# Nanobody mutants against the ribonuclease P protein component of Nitrosomonas

Target, the ribonuclease P protein component: MFFIFRFAEIQSLPKNCRLHKASEFSAIINSKCQISGDLLQIYTKPNGLGYARLGLIVSKKFERHATRRNRIKRILRETFRRKRGRDKIKEMDWLIRLRRPMIKSESKGLVTEMQLIMLELSDVTINN

Starting nanobody (the binder), numbered sequentially along the chain: EVQLVESGGGLVQAGGSLRLSCVASGIDLGRRFLAWYRQPPGNERDWVATISPRHALYADSVKGRFTVSRDNAKNTLYLQMNSLEPEDTATYYCWDSSERIWGQGTLVTVSS

Predicted starting complex, target first:
Amino acid sequence: MFFIFRFAEIQSLPKNCRLHKASEFSAIINSKCQISGDLLQIYTKPNGLGYARLGLIVSKKFERHATRRNRIKRILRETFRRKRGRDKIKEMDWLIRLRRPMIKSESKGLVTEMQLIMLELSDVTINN
Amino acid sequence: EVQLVESGGGLVQAGGSLRLSCVASGIDLGRRFLAWYRQPPGNERDWVATISPRHALYADSVKGRFTVSRDNAKNTLYLQMNSLEPEDTATYYCWDSSERIWGQGTLVTVSS
């Protein structure tokens, strides 16, 4: 089900569009639909819900400061929010994991990498 | 021993076109995320474009004017630059995110 407000009109990611349960994370991690980039490892799995959901993993191992982890999560959520109304990511659960420490100047690279990996994963899932 | 070598820079008048090349050795470009960056005189490097196996993304300032592509047989990344503006004046670098290496750069000067 698609409502017009799901595309570009939502100001924040609704809570029902977030993954919460460990079993949901495990199911996506075990999926074959994953790509590792420089900063991110991204997993996806069809969900059958008519809208996209997002889980984020920013480990203390890679960023010790909670405020900086929250900044990284905010960047990833905003990027996802702008994309989730598009055909290429709908009906998918997405798990995005930071895979190494990053510095602030890498924020544009983080967004670009996320966008390209999601596009590549959407193509594989749709075509298969 | 991985190398990236840019070429094709030069002086061009505003409204003109150039094609930059980035030849790679020691790596296979076809499965990689590759990028073009540029460094205007006296400024930091800015992202220009990134290509993945099947997709490309561009900075807003170059959308519609620049096209990134690759030729896997020649192991070469390209940047086609059309409708050049003086603000496009910079040293252009290619970047491989997997090896985290830069090329040496090629200078593009756009005169009014």
């Amino acid at each position: 089900m698609f409502f017009i407000f799901r595309f570009a009109e939502i100001q924040s990611l609704p809570k029902n569009c977030r993954l919460h349960k460990a079993s949901e994370f495990s199911a996506i991690i075990n999926s074959k639909c994953q790509i590792s980039g420089d900063l991110l490892q991204i997993y996806t799995k069809p969900n059958g819900l008519g809208y996209a959901r997002l889980g984020l993993i920013v480990s203390k191992k890679f960023e010790r400061h909670a405020t900086r982890r929250n900044r990284i999560k905010r960047i990833l959520r905003e990027t996802f929010r702008r994309k989730r109304g598009r055909d290429k990511i709908k009906e998918m659960d997405w798990l995005i994991r930071l895979r190494r420490p990053m510095i602030k100047s890498e924020s544009k690279g983080l967004v670009t990498e996320m966008q390209l990996i999601m596009l590549e994963l959407s193509d594989v899932t749709i075509n298969n | 021993e991985v190398q990236l070598v840019e070429s094709g820079g030069g002086l061009v008048q505003a409204g003109g076109s150039l094609r930059l090349s980035c030849v790679a050795s020691g790596i296979d470009l076809g499965r990689r995320f590759l990028a073009w960056y540029r460094q205007p005189p006296g400024n930091e490097r800015d992202w220009v474009a990134t290509i993945s196996p099947r997709h490309a993304l561009y900075a807003d300032s170059v959308k519609g004017r620049f096209t990134v592509s690759r030729d896997n047989a020649k192991n070469t990344l390209y940047l086609q630059m059309n409708s050049l503006e003086p603000e496009d004046t910079a040293t252009y670098y290619c970047w491989d995110s997997s090896e985290r290496i830069w090329g040496q750069g090629t200078l593009v000067t756009v005169s009014s």

Every structure and binding outcome described here comes from computation rather than experiment.

## R100E

Benchmarked against the starting sequence, the R100E mutant ranks lower for predicted binding. The binder's Arg100, in CDR3, forms a salt bridge with target Asp38, despite lying near the target's own Arg100. With glutamate, no reliable complex is modelled. Charge reversal probably turns the attraction to Asp38 into repulsion.

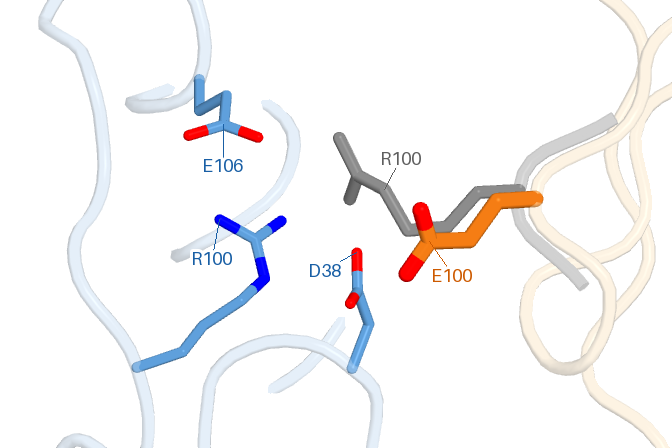
R100E on the parent pose near target Asp38, Arg100 and Glu106, with the old side chain gray, the new one orange and target residues blue. These views use one predicted model apiece and draw its polar contacts as dashes; the text goes by what most predictions agree on, which may be fewer bonds.

## S97Y

Of the two, the parent sequence and the S97Y mutant, the better predicted binder is the parent. Ser97 in CDR3 only grazes target Asp38, yet tyrosine leaves the binding mode uncertain. A bulky, rigid ring may fit poorly here.

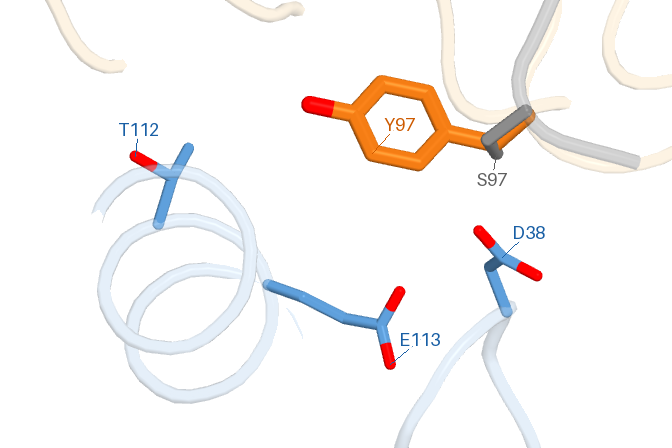
S97Y on the parent pose, with target Asp38, Thr112 and Glu113.

## R32K/S97Q/S98G

Predicted affinity after R32K/S97Q/S98G is greatly improved, and this mutant becomes the parent sequence. In CDR3, Gln97 packs against target Leu39 and Gly109, hydrogen-bonds to Glu113 and makes a backbone hydrogen bond with target Arg100. Gly98 adds a backbone hydrogen bond with Asp38, where serine had no persistent contact. Lys32 in CDR1 brushes Asp38, whereas Arg32 had no stable partner.

The binder's Arg100 loses its Asp38 salt bridge but gains a hydrogen bond to the backbone of target Pro101. The new polar network plausibly anchors CDR3, although no single replacement can be credited.

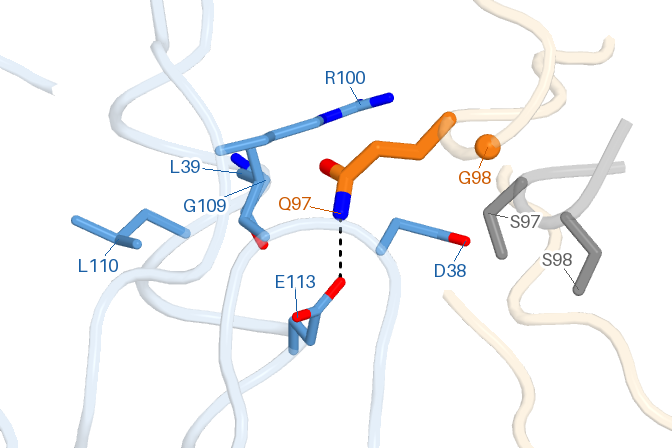
S97Q and S98G, with target Asp38, Leu39, Arg100, Gly109 and Glu113.

## K32L/I51M/R100F

Against the parent sequence, K32L/I51M/R100F ranks far lower for predicted binding and yields no dependable pose. Lys32 and the CDR2 residue Ile51 make only marginal contacts, with target Asp38 and Leu116 respectively. The binder's Arg100 bonds to the Pro101 backbone and pairs with target Glu106, which a phenylalanine side chain cannot do. That loss is a likely contributor.

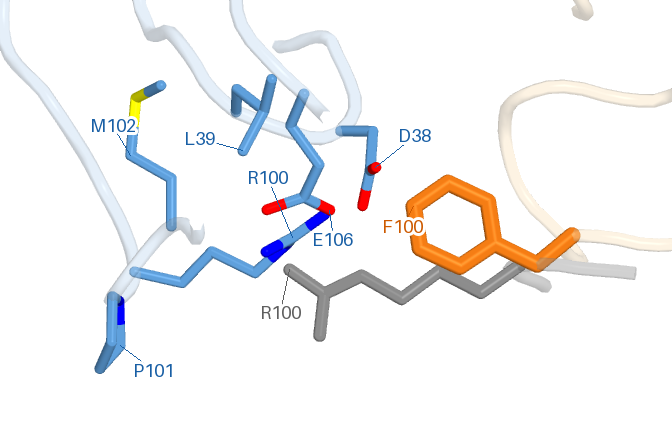
R100F, with target Asp38, Arg100, Pro101 and Glu106.

## T50D

Between the parent sequence and T50D, the better predicted binder is the parent, by a wide margin. Thr50 in CDR2 rests against Leu116 on the target helix, and the aspartate mutant has no convincing placement. This probably snug, partly nonpolar site seems ill suited to a carboxylate.

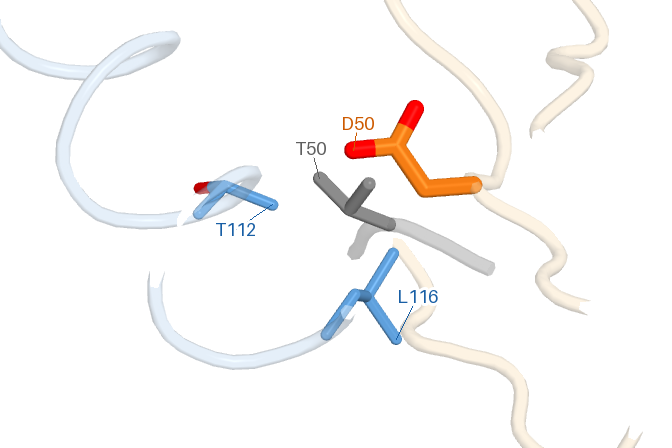
T50D, with target Thr112 and Leu116.

## P53E/Q97Y/G98S

Modelled affinity after P53E/Q97Y/G98S is sharply reduced. Pro53 in CDR2 lies against target Glu120, so glutamate could bring like charges together. The other replacements alter the residues that bond to target Asp38, Arg100 and Glu113. No reliable complex emerges, as with the earlier Tyr97 mutant, but the three effects cannot be separated.

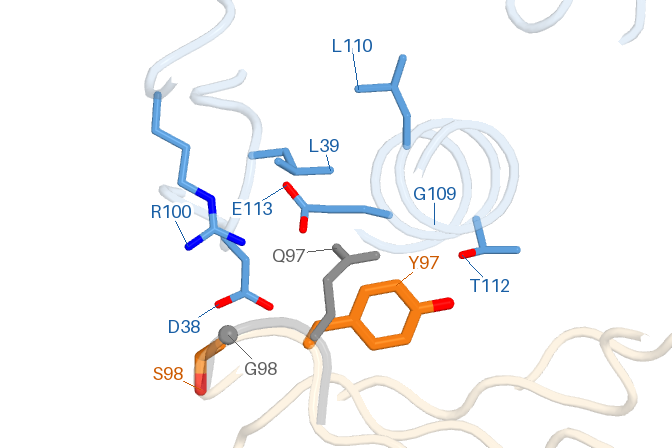
Q97Y and G98S on the parent pose, with target Asp38, Leu39, Arg100 and Glu113.

## G98H

Compared with the parent sequence, G98H ranks far lower for predicted binding. The binder shifts, and His98 only skims target Ser36 instead of making glycine's backbone hydrogen bond with Asp38. Gln97 moves onto Asp38, losing target Leu39 and Arg100, while framework Trp47 leaves target Lys108. A side chain at position 98 may prevent the close approach that glycine allows.

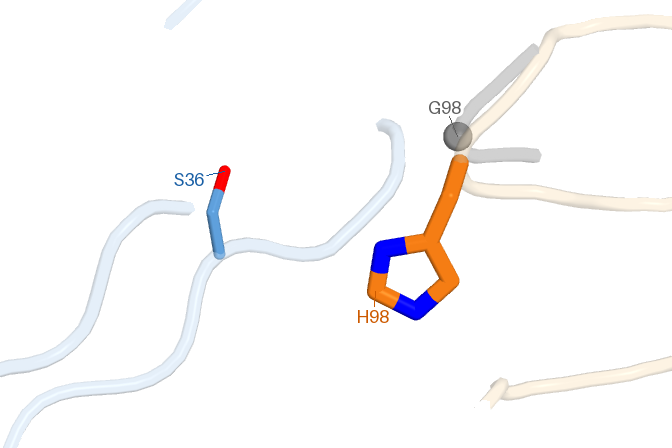
G98H near target Ser36, with the parent laid onto the mutant's pose.

## R54M/G98E/R100W

Of the parent sequence and R54M/G98E/R100W, the parent is predicted to bind much better. Arg54 in CDR2 contacts target Glu120, Gly98 bonds to Asp38, and the binder's Arg100 pairs with Glu106. The mutant, which cannot be placed with confidence, removes two positive charges and adds a negative one. All three changes plausibly disfavor these acidic partners.

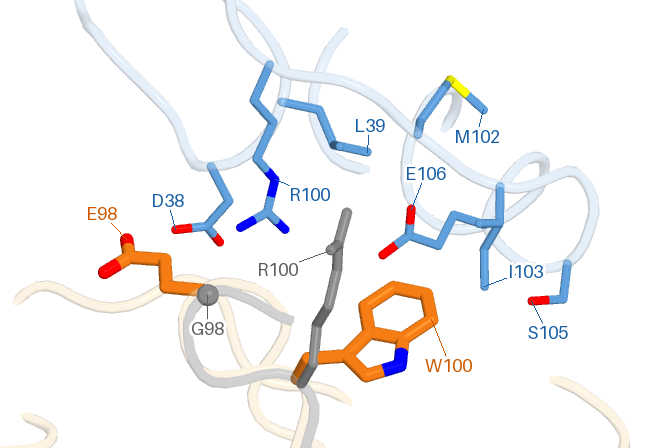
R100W and G98E on the parent pose, with target Asp38, Arg100 and Glu106.

## G30R/H55Y/Q97H

Computed affinity after G30R/H55Y/Q97H is greatly reduced. Position 30 in CDR1 has no lasting target contact as either residue. In CDR2, Tyr55 keeps histidine's packing against target Leu119 and Glu120, and touches Asp123 without the former hydrogen bond.

His97 makes only glancing contact with target Asp38 and Glu113. The hydrogen bonds from Gly98 to Asp38 and from binder Arg100 to Pro101 also disappear, suggesting that a loosened CDR3 is the main cost.

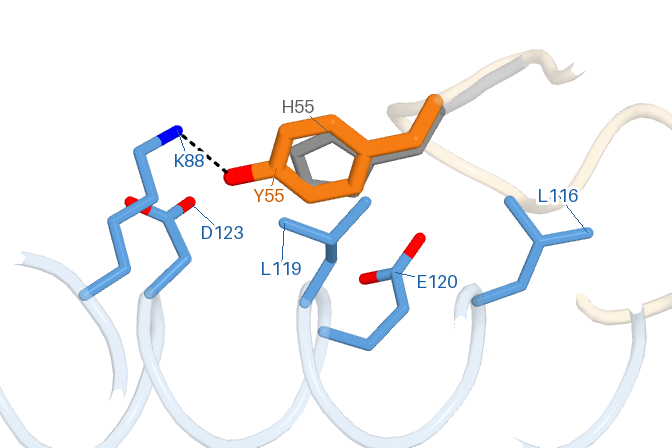
H55Y, with target Leu116, Leu119, Glu120 and Asp123.

## G98Y

Benchmarked against the parent sequence, G98Y ranks far lower for predicted binding. In a shifted pose, Tyr98 hydrogen-bonds to the backbone of target Ser36 in place of glycine's bond with Asp38. Binder Phe33 gains target Ile35, and binder Arg100 regains its Asp38 salt bridge, but Gln97 loses target Leu39, Arg100 and Gly109. The new contacts apparently cannot compensate for a displaced CDR3.

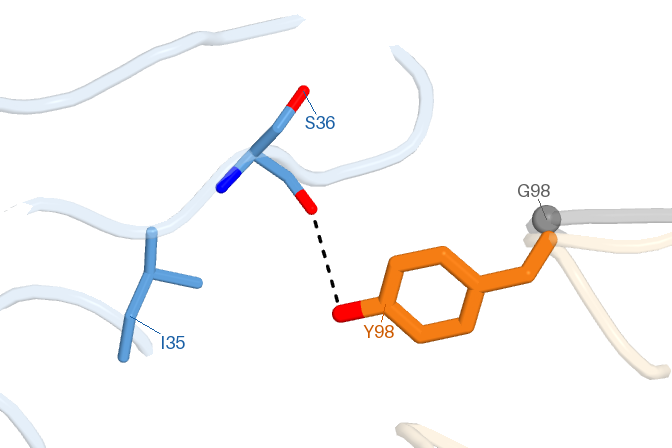
G98Y near target Ile35 and Ser36, with the parent laid onto the mutant's pose.

## H55Y

Between the parent sequence and H55Y, the better predicted binder is the mutant, which becomes the new parent. Like histidine, Tyr55 packs against target Leu119 and Glu120 and hydrogen-bonds to Asp123. The larger ring may cover the helix more fully, but the unchanged contacts do not explain the gain. This result suggests that the earlier G30R/H55Y/Q97H loss involves its other replacements.

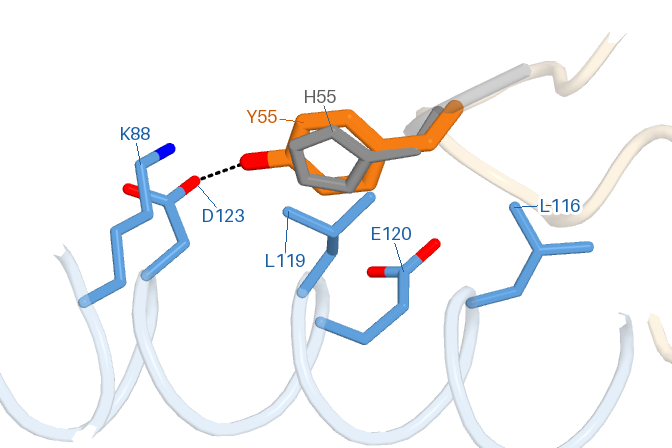
H55Y, with target Lys88, Leu119, Glu120 and Asp123.

## I51V/R54H/L57F

Predicted affinity after I51V/R54H/L57F is sharply reduced, with no trustworthy pose. In the parent's CDR2, Ile51 grazes target Leu116, Arg54 forms salt bridges with Glu120 and Asp123, and Leu57 nestles against Thr112, Gln115 and Leu116. Histidine is shorter than arginine and mostly neutral, while phenylalanine may crowd the helix. Either could contribute.

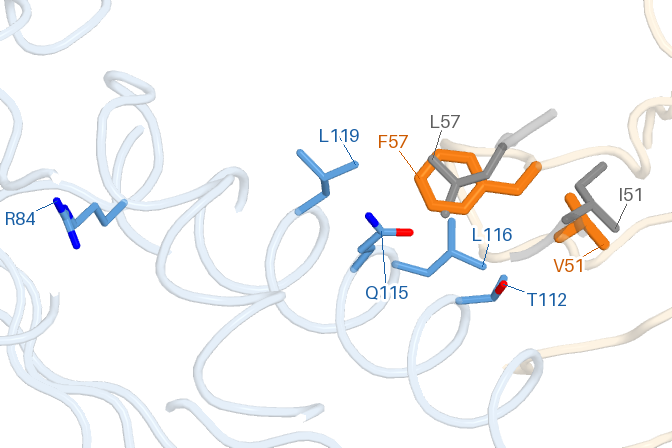
L57F and I51V, with target Thr112, Gln115, Leu116 and Leu119.

## L57Y/G98Y/R100L

Relative to the parent sequence, L57Y/G98Y/R100L ranks far lower for predicted binding. The binder adopts a different pose, with Tyr57 against target Glu120 instead of Thr112, Gln115 and Leu116. Tyr98 packs against target Gly109 and Glu113 and hydrogen-bonds to the latter, replacing glycine's backbone bonds with Asp38 and Arg100. Leu100 merely brushes target Lys108, without arginine's links to Pro101 and Glu106. Both loops thus lose their original footing.

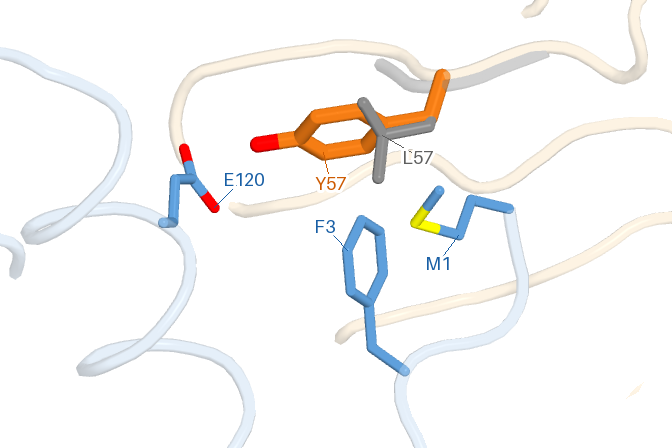
L57Y near target Met1, Phe3 and Glu120, with the parent laid onto the mutant's pose.

## T50R/Y55N/G98V

Of the parent sequence and T50R/Y55N/G98V, the parent is by far the better predicted binder. Arginine introduces a long, charged side chain where Thr50 meets target Leu116. Asparagine removes the ring lying against Leu119 and Glu120, and valine adds bulk where Gly98 bonds to target Asp38 and Arg100. No pose is well supported, and any of these changes could be responsible.

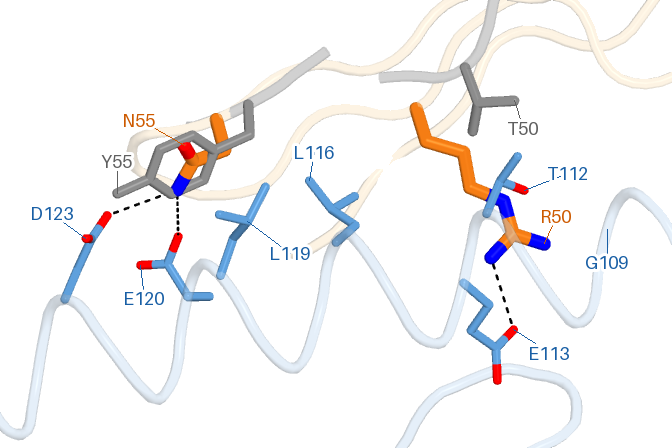
Y55N and T50R, with target Thr112, Leu116, Leu119, Glu120 and Asp123.

## S52G/P53G/E99R

Modelled affinity after S52G/P53G/E99R is improved, and the mutant is carried forward as the parent sequence. Ser52 packs against target Leu116 and hydrogen-bonds to Glu120, whereas Gly52 only skims both. Position 53 stays in light contact with Glu120, and position 99 in CDR3 has no steady partner before or after.

Elsewhere, Lys32 now packs against target Gly37 and hydrogen-bonds to the backbones of Ser36 and Gly37. Arg54 loses its packing with Glu120 and Asp123, and Gln97 loses Leu39. A more flexible CDR2 may let the binder settle differently, or added positive charge may suit this acidic site, but neither effect is isolated.

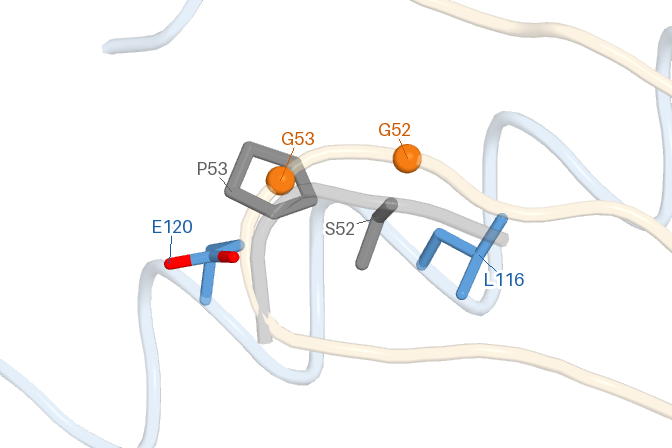
S52G and P53G, with target Leu116 and Glu120.

## T50I

Against the parent sequence, T50I ranks far lower for predicted binding. Thr50 packs against target Thr112 and Leu116, and isoleucine leaves the complex without a reliable pose. Since aspartate also fares poorly, the site probably depends on threonine's compact shape or hydroxyl group, rather than on hydrophobicity alone.

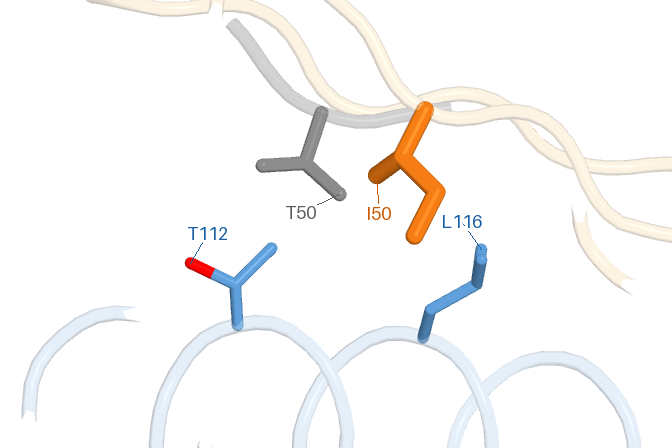
T50I, with target Thr112 and Leu116.

## Overall design and target preferences

The best design carries R32K/S52G/P53G/H55Y/S97Q/S98G/E99R. It is predicted to bind far better than the starting nanobody, through a confidently modelled interface.

Final sequence: EVQLVESGGGLVQAGGSLRLSCVASGIDLGRKFLAWYRQPPGNERDWVATIGGRYALYADSVKGRFTVSRDNAKNTLYLQMNSLEPEDTATYYCWDQGRRIWGQGTLVTVSS

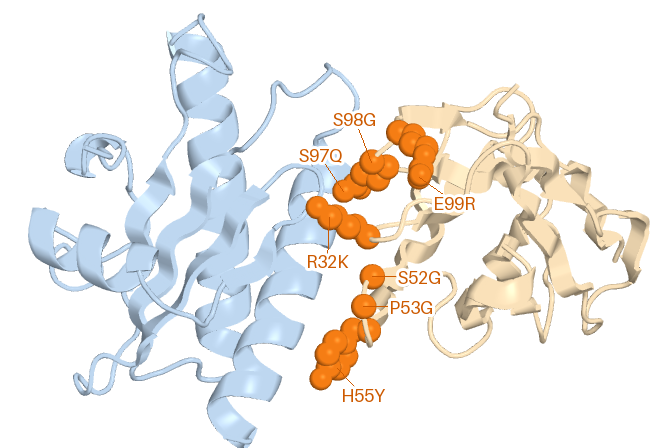
The final complex, with the target pale blue, the binder pale orange and side chains that differ from the start as orange spheres.

Along the target helix, the predictions favor close packing around Thr112 and Leu116, supplied by binder Phe33, Trp47, Thr50 and Leu57. Phe33 and Trp47 are never varied, so their roles rest on contacts alone. At target Glu120 and Asp123, the models favor the positive charge of Arg54 and the hydrogen-bonding ring of Tyr55, with glycines accommodated at binder positions 52 and 53.

Toward the target loops, the predictions favor a polar CDR3. Gln97 bonds to target Glu113 and Arg100, Gly98 makes backbone bonds with Asp38 and Arg100, and the binder's Arg100 engages Pro101 and Glu106. In CDR1, Lys32 adds bonds to the backbones of target Ser36 and Gly37.

The predictions most directly disfavor bulky side chains at binder position 98, tyrosine at 97, glutamate at 100, and aspartate or isoleucine at 50. Aromatic residues at 57 and uncharged ones at 54 or 100 also accompany large predicted losses, although only in combination with other replacements.